The target is an SdpA family antimicrobial peptide system protein from Nocardioides, possibly just one domain of it: MSRLLGRRWLLPAVVVGCLLVGGWWWSHPDVLDEEYGGSMRAAPVAWREGSVFSVGLTDPGHFPADGTLRLRSIAVHFSKAPEEDPTVEVLRCREVRTEGGGTLAVGALHRRPPREHECVAAEAGTVLGPEHQLVAVLHPGSPGRYRIAGLTIGYRLDRAHLWRTGTETMSTSVSVGFRE

The starting design is a 76-residue minibinder: MKLDMKRLEDSDDGIYEFEVNYNGERYRMRLYPGDNKVRLISDEDDDIYAQFFASKITEENVVKLAKEFVKIFFDI

Backbone model:
């Protein structure tokens, strides 16, 4: 038993250990539910200038209600595309409450999200709550097949006395074709 | 033109189906209560033109929910 590890050094070692564990825990939050959107193939359509395709990247209720989550960064991932950097915008949309007491959220559409979803641009600082969904709007620059594989977000979550930052990757597989 | 919808009598696989005619174009709409999905599909095959995630689809609300979906999708 080392004299340097006696009782007078136990408190500093525990404090350092707690700070290291706390720091690790703070930089690796598991505050977001992992969701799997499944695979889907949307009907192919003729490509034209102005074509758009919308994909829901998260389900309603994905984001926590017990704090304030703010978006820091967004990356949409393609597993297949006929062009190198497909043009995509990301929106924060709201779930639509149905008269049956349920909700309606974007899945995959050959149009921009309907106005009932009250979509706004998703950018750094955008607040995300349980009523929200992230939706990608693809603006294909060329004919061909596109497959959206998912989304990575960076975020900051503020709760009563504490805050955390983190990243989360959400996987999906939604494909669409645009014919010449 | 206008919207016309009629419920299709279908099999008992827990899927609800509607014929949707909007401005002269014909669609089929399927509601999947087990999968929380609604799809607008091709009349001749299963090509998917639109899909939404929709919860709480029941026999009691399915007609009303289908009408809500169509109105939202077509901006009516």
């Amino acid at each position: 038993m080392s004299r340097l590890l006696g009782r007078r050094w136990l408190l500093p070692a525990v404090v350092v250990g707690c700070l290291l564990v706390g720091g690790w825990w703070w930089s690796h939050p598991d505050v977001l539910d992992e969701e799997y959107g499944g695979s889907m193939r949307a009907a192919p359509v003729a490509w034209r200038e102005g074509s758009v395709f919308s994909v829901g990247l998260t389900d309603p209720g994905h984001f926590p209600a017990d704090g304030t989550l703010r978006l820091r960064s967004i990356a949409v991932h393609f597993s297949k595309a006929p062009e190198e950097d497909p043009t995509v915008e990301v929106l924060r949309c709201r779930e639509v409450r149905t008269e049956g007491g349920g909700t309606l959220a974007v899945g995959a559409l050959h149009r921009r999200p309907p106005r009932e979803h009250e979509c706004v641009a998703a950018e750094a600082g955008t607040v995300l709550g349980p009523e929200h969904q992230l939706v990608a709007v693809l603006h294909p620059g060329s004919p061909g097949r596109y497959r959206i594989a998912g989304l990575t977000i960076g975020y900051r979550l503020d709760r009563a006395h504490l805050w955390r930052t983190g990243t989360e990757t959400m996987s999906t597989s939604v494909s669409v074709g645009f014919r010449e | 033109m206008k919207l016309d919808m009629k419920r299709l009598e279908d099999s008992d696989d827990g899927i609800y189906e509607f014929e949707v005619n909007y401005n002269g174009e014909r669609y089929r709409m399927r509601l999947y209560p087990g999968d929380n999905k609604v799809r607008l599909i091709s009349d001749e095959d299963d090509d998917i033109y639109a899909q939404f995630f929709a919860s709480k689809i029941t026999e009691e609300n399915v007609v009303k929910l289908a009408k809500e979906f169509v109105k939202i999708f077509f901006d009516i």

The site centres on the target's strand at G101–A105 and the loop running on to R111, flanked by M40–A43, T98 and P114–E116. The binder pairs its strand at 49–55 with this stretch and rests a helix alongside. Every structure and every verdict on binding here comes from computation, not measurement. Each candidate makes two swaps in the incumbent, the best binder so far.

We begin with Q51->H and F73->T. Q51 touches target M40 and pairs backbones with G107 and A108, while F73 lies against target L109 and R111. Is this likely to make the binder stickier? No, likely less sticky. H51 keeps the pairing, but T73 only grazes R111, and binder F69 and I72 leave target L104. Lost nonpolar contact along the helix may be the cost.

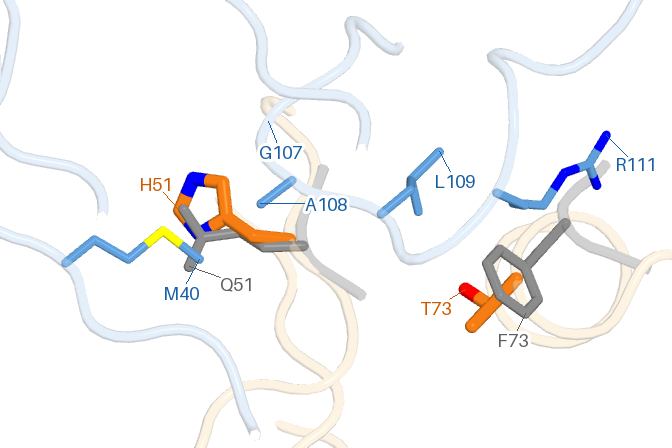
Q51->H and F73->T near target M40, G107, A108, L109 and R111, with old side chains gray, new ones orange and target residues blue. Only one of the repeated predictions is pictured each time, with dashes for its possible hydrogen bonds; only those that persist from model to model count as bonds in the text.

Next come I48->F, where isoleucine touches target M40 and bonds to A43's backbone, and F73->L, beside target L109 and R111. Would they impair recognition? No, predicted recognition stays about steady. F48 spreads over target M40–A42 and A108, while L73 retains only a backbone hydrogen bond to R111. Gain and loss may cancel, and the incumbent stays.

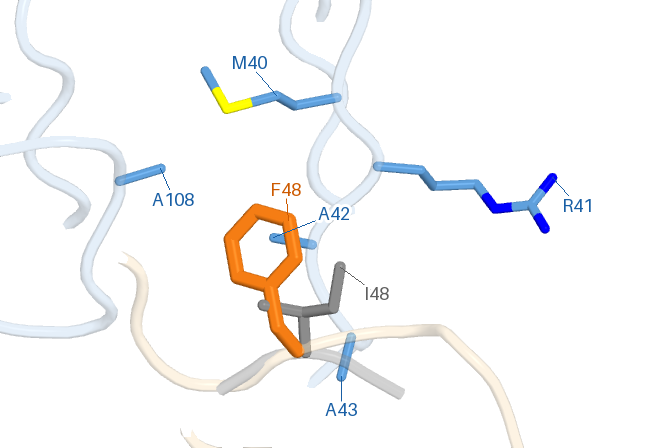
I48->F with target M40–A43 and A108.

A50 only brushes target A108 and L109, whereas S55 hydrogen-bonds to target T103 through backbone and side chain. Does a candidate with A50->P and S55->L outperform the incumbent? No, it is predicted to underperform badly. L55 keeps only the backbone pairing, and binder I48 loses target M40 and A43. Proline, which has no amide hydrogen, may disturb this part of the strand.

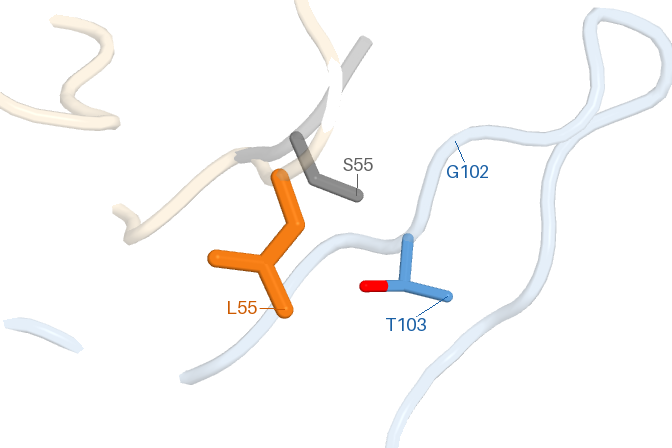
S55->L beside target G102 and T103.

F69 rests on target L104, and D75 forms a salt bridge with target R111, near the like-charged E116. Can we make F69->S and D75->S without losing binding? No, predicted binding drops. S69 hardly reaches L104, and S75 offers R111 only a hydrogen bond. Either the uncovered leucine or the missing charge pair could be responsible.

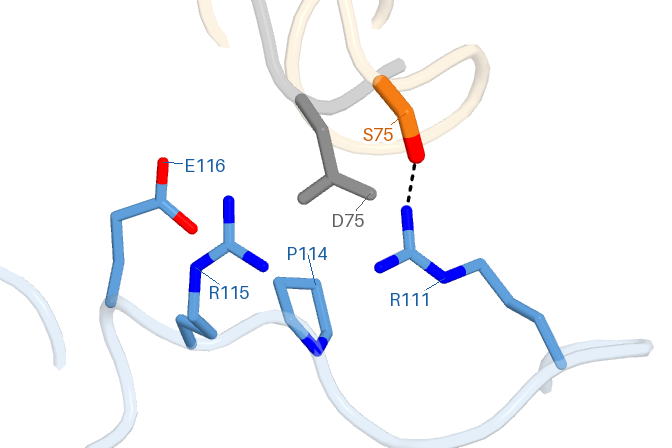
D75->S among target R111, P114, R115 and E116.

I48 meets target M40 and A43, and F52 nestles among target L104, A105, L109 and P114. With I48->A and F52->H, would the binder hold on more firmly? No, far less firmly in the prediction. A48 scarcely touches A43, and H52 loses L104 and P114. A smaller, polar ring probably suits this greasy patch poorly, though the shortened side chain at 48 may share the blame.

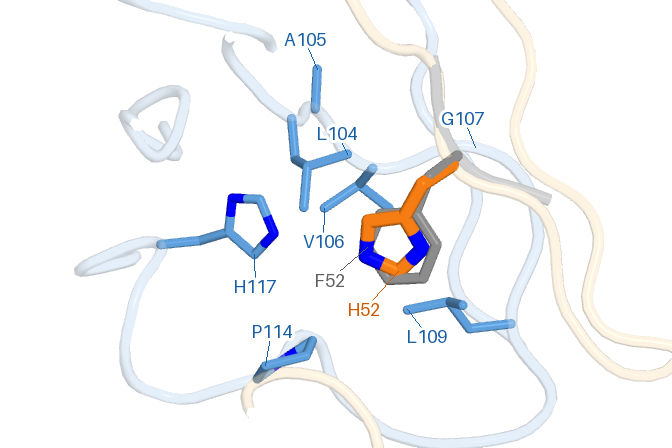
F52->H facing target L104–G107, L109, P114 and H117.

Y49 leans on target A43, and S55 bonds to target T103. Would Y49->S and S55->K hurt how the binder sticks? No, likely no real effect, so the incumbent stays. S49 makes only glancing contacts, while K55 keeps the T103 backbone pairing and reaches target P60's backbone. Neither the tyrosine ring nor the serine hydroxyl seems indispensable.

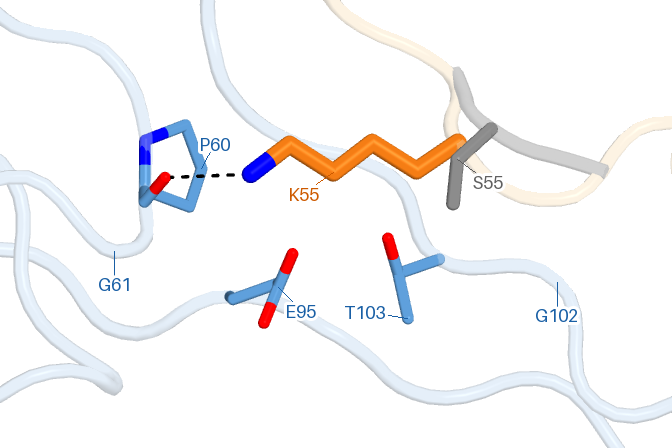
S55->K near target P60, G61, E95, G102 and T103.

Now take Y49->L, at that same contact with target A43, and F69->Y, over target L104. Is the binder likely to be stickier? Yes, likely stickier, and this candidate becomes the incumbent. L49 just skims target A43 and H110, Y69 still covers L104, and binder F73 loses its bond to target R111. These contacts do not explain the gain.

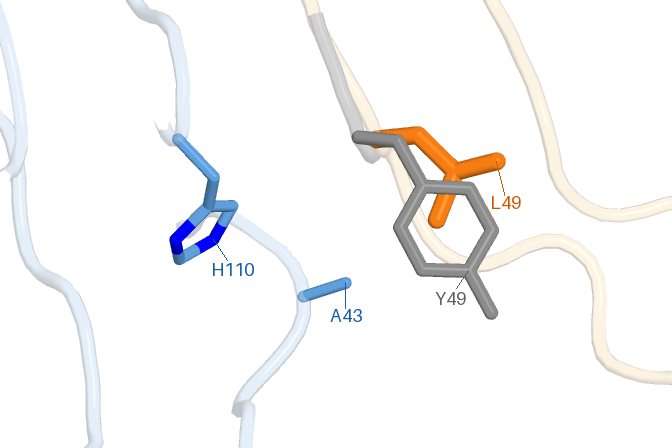
Y49->L beside target A43 and H110.

In this incumbent, E68 touches target T98 and the like-charged E99, and F73 only grazes target R111. Would E68->D and F73->Y impair recognition? Yes, predicted recognition suffers. D68 keeps T98 and bonds to target G100's backbone, and Y73 settles against L109 and R111. Binder F52, K56 and L65 each give up contact, which may outweigh those additions.

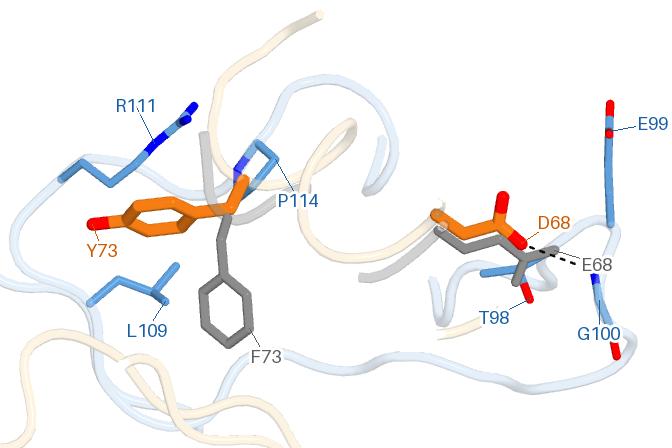
E68->D and F73->Y with target T98–G100, L109, R111 and P114.

A54 lies lightly against target T103 and L104, and K64 touches target E99. Do A54->F and K64->R outperform the incumbent? No, they are predicted to fall far short. R64 still meets E99, and F54 presses on target T98 and L104, while binder F52, K56 and L65 lose contacts. The ring may be too bulky for that space.

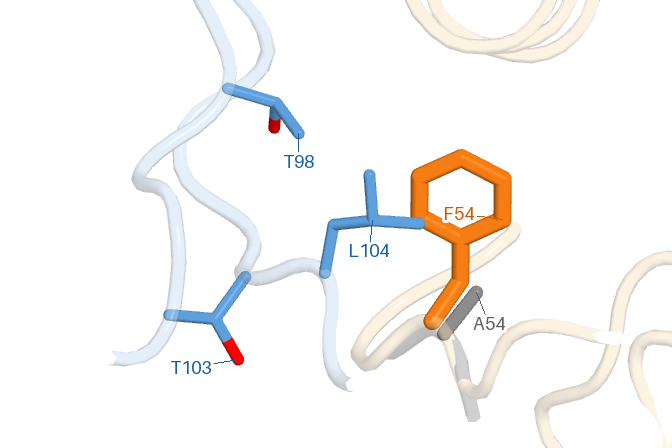
A54->F against target T98, T103 and L104.

F53 touches target G37, P60, V106 and G107 and pairs backbones with A105, while E68 sits by target T98 and E99. Can we make F53->P and E68->D without losing binding? Yes, predicted binding even improves, giving a new incumbent. P53 nestles against target M40 and A105, keeping the A105 backbone bond. D68 hydrogen-bonds to target T98 and G100's backbone. Proline may steady the strand here, and aspartate may ease repulsion from E99, but neither swap is tested alone.

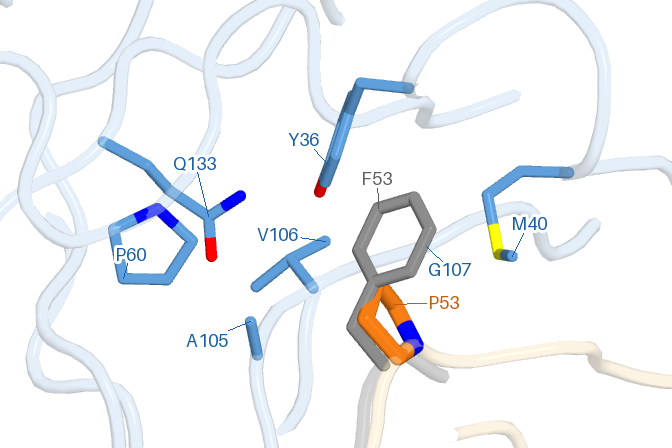
F53->P near target Y36, M40, P60, A105–G107 and Q133.

K71 has no lasting target contact, and F73 now bonds to target R111 through its backbone. With K71->R and F73->Y, would the binder hold on more firmly? No, much less firmly, as modelled. R71 finds no partner, and Y73 adds contact with R111. Farther away, binder I48 and Q51 lose hydrogen bonds to target A43 and S39, but the local contacts do not account for so large a fall.

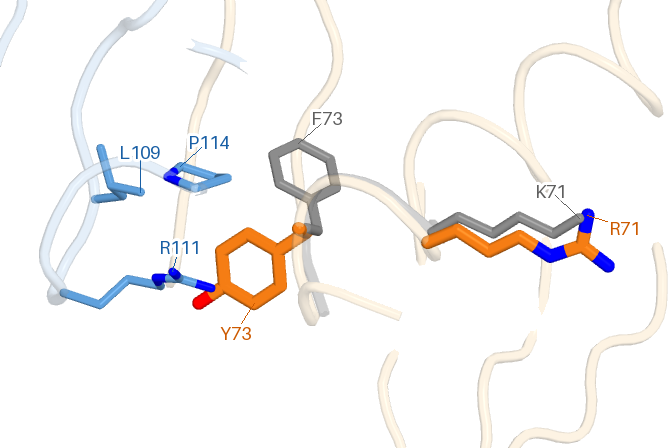
F73->Y and K71->R, shown with target L109, R111 and P114.

S55 bonds to target T103, and Y69 touches target T98, T103 and L104, with a hydrogen bond to T103's backbone. Would S55->T and Y69->F hurt sticking? No, likely no real effect, and the incumbent stands. T55 preserves serine's bonds, while F69 loses T103 but keeps T98 and L104. The ring at 69 therefore seems to matter more than its hydroxyl.

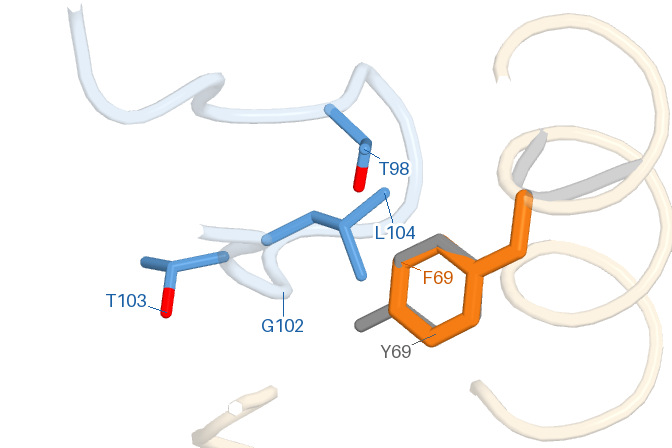
Y69->F beside target T98 and G102–L104.

A54 brushes target T103 and L104, and F74 has no persistent target contact. Are A54->L and F74->L likely to make the binder stickier? No, likely far less sticky. L74 stays clear of the target, but L54 reaches target P60, E95 and A105 as the binder shifts, and D47 and I48 let go of target A43. As with phenylalanine, bulk at 54 may prevent proper seating.

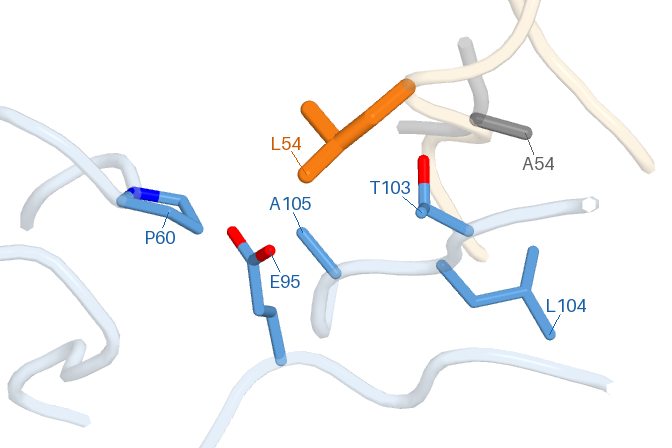
A54->L among target P60, E95 and T103–A105.

D10 makes no regular contact with the target, and F73 has its backbone bond to target R111. Would D10->S and F73->Y impair recognition? Yes, the prediction is poorer. S10 remains out of contact and Y73 leans on R111, while binder I48 and Q51 again lose their bonds to target A43 and S39. Tyrosine at 73 has now accompanied a decline with three different partner swaps, making it the likely culprit.

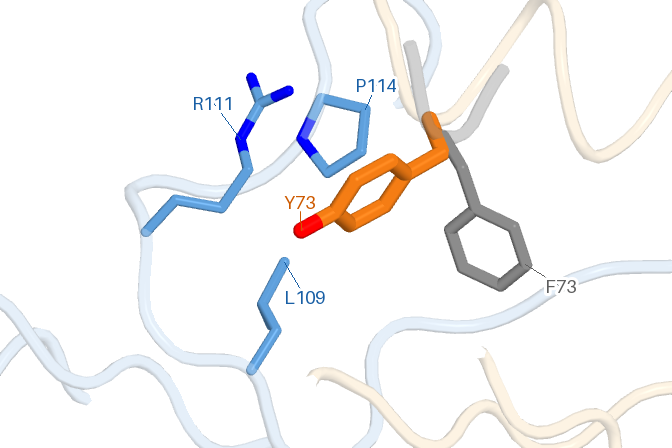
F73->Y near target L109, R111 and P114.

F52 spans target L104–G107, L109 and P114, and D75 holds target R111 by a salt bridge and also bonds to R115. Do F52->L and D75->A outperform the incumbent? No, they are predicted to do far worse. No reliable bound arrangement emerges, so new contacts cannot be read. Removing a central ring and a charge pair together probably costs too much anchoring.

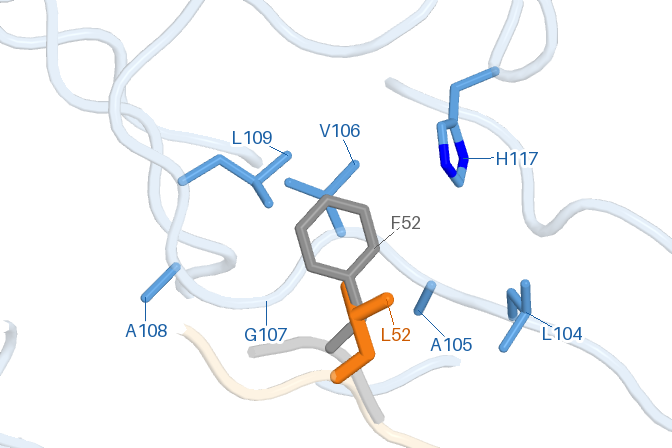
F52->L with target L104–L109 and H117.

A50 grazes target A108 and L109, while Q51 touches target M40 and bonds to the backbones of S39 and A108. Can we make A50->M and Q51->R without losing binding? No, predicted binding drops sharply. M50 gains little contact, and R51 turns up at target L104, P114 and H117, in the patch F52 occupied. This suggests the strand no longer sits as it did.

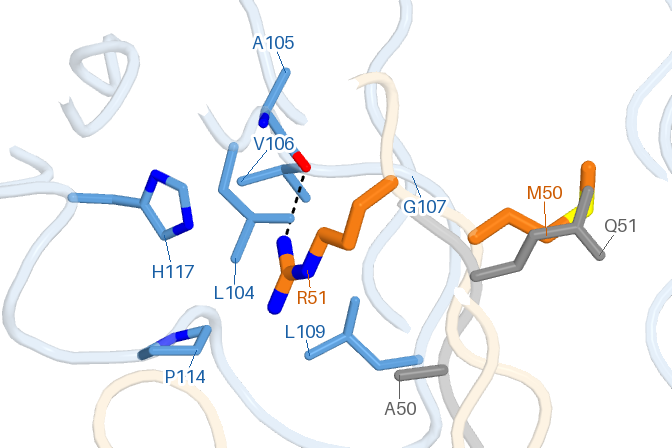
Q51->R and A50->M, with the old binder laid onto the new pose, near target L104–G107, L109, P114 and H117.

The best design carries Y49->L, F53->P, E68->D and F69->Y. It is predicted to bind better than the start, with a confidently modelled interface: MKLDMKRLEDSDDGIYEFEVNYNGERYRMRLYPGDNKVRLISDEDDDILAQFPASKITEENVVKLAKDYVKIFFDI

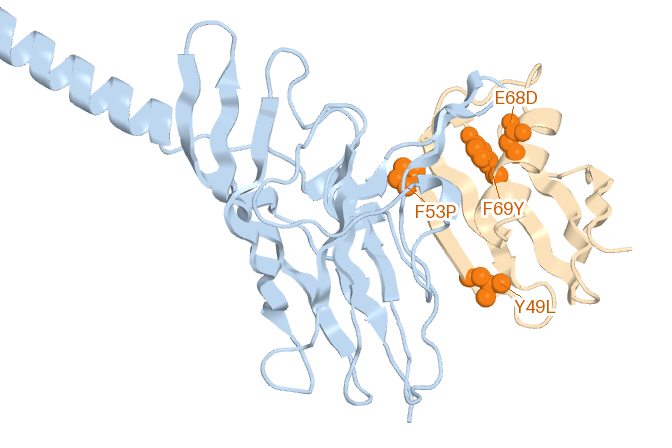
The whole final complex, with the target pale blue, the binder pale orange and side chains that differ from the start as orange spheres.

For this target, the predictions favor a binder strand that pairs backbones with target T103, A105 and A108, with I48 bonding to target A43. They favor phenylalanine at binder 52 in the nonpolar patch around target L104, L109 and P114, joined by I72 and an aromatic ring at 69. At the edges, they favor aspartate at binder 75 against target R111 and, together with proline at 53, aspartate at 68 by target T98 and G100. Binder positions 49 and 55 appear more forgiving.

Because swaps came in pairs, the cautions are inferences. The predictions favor keeping alanine at binder 50 and 54, and avoiding arginine at 51, histidine or leucine at 52, serine at 69 and tyrosine at 73. An added contact seems worth little if the strand loses its seating.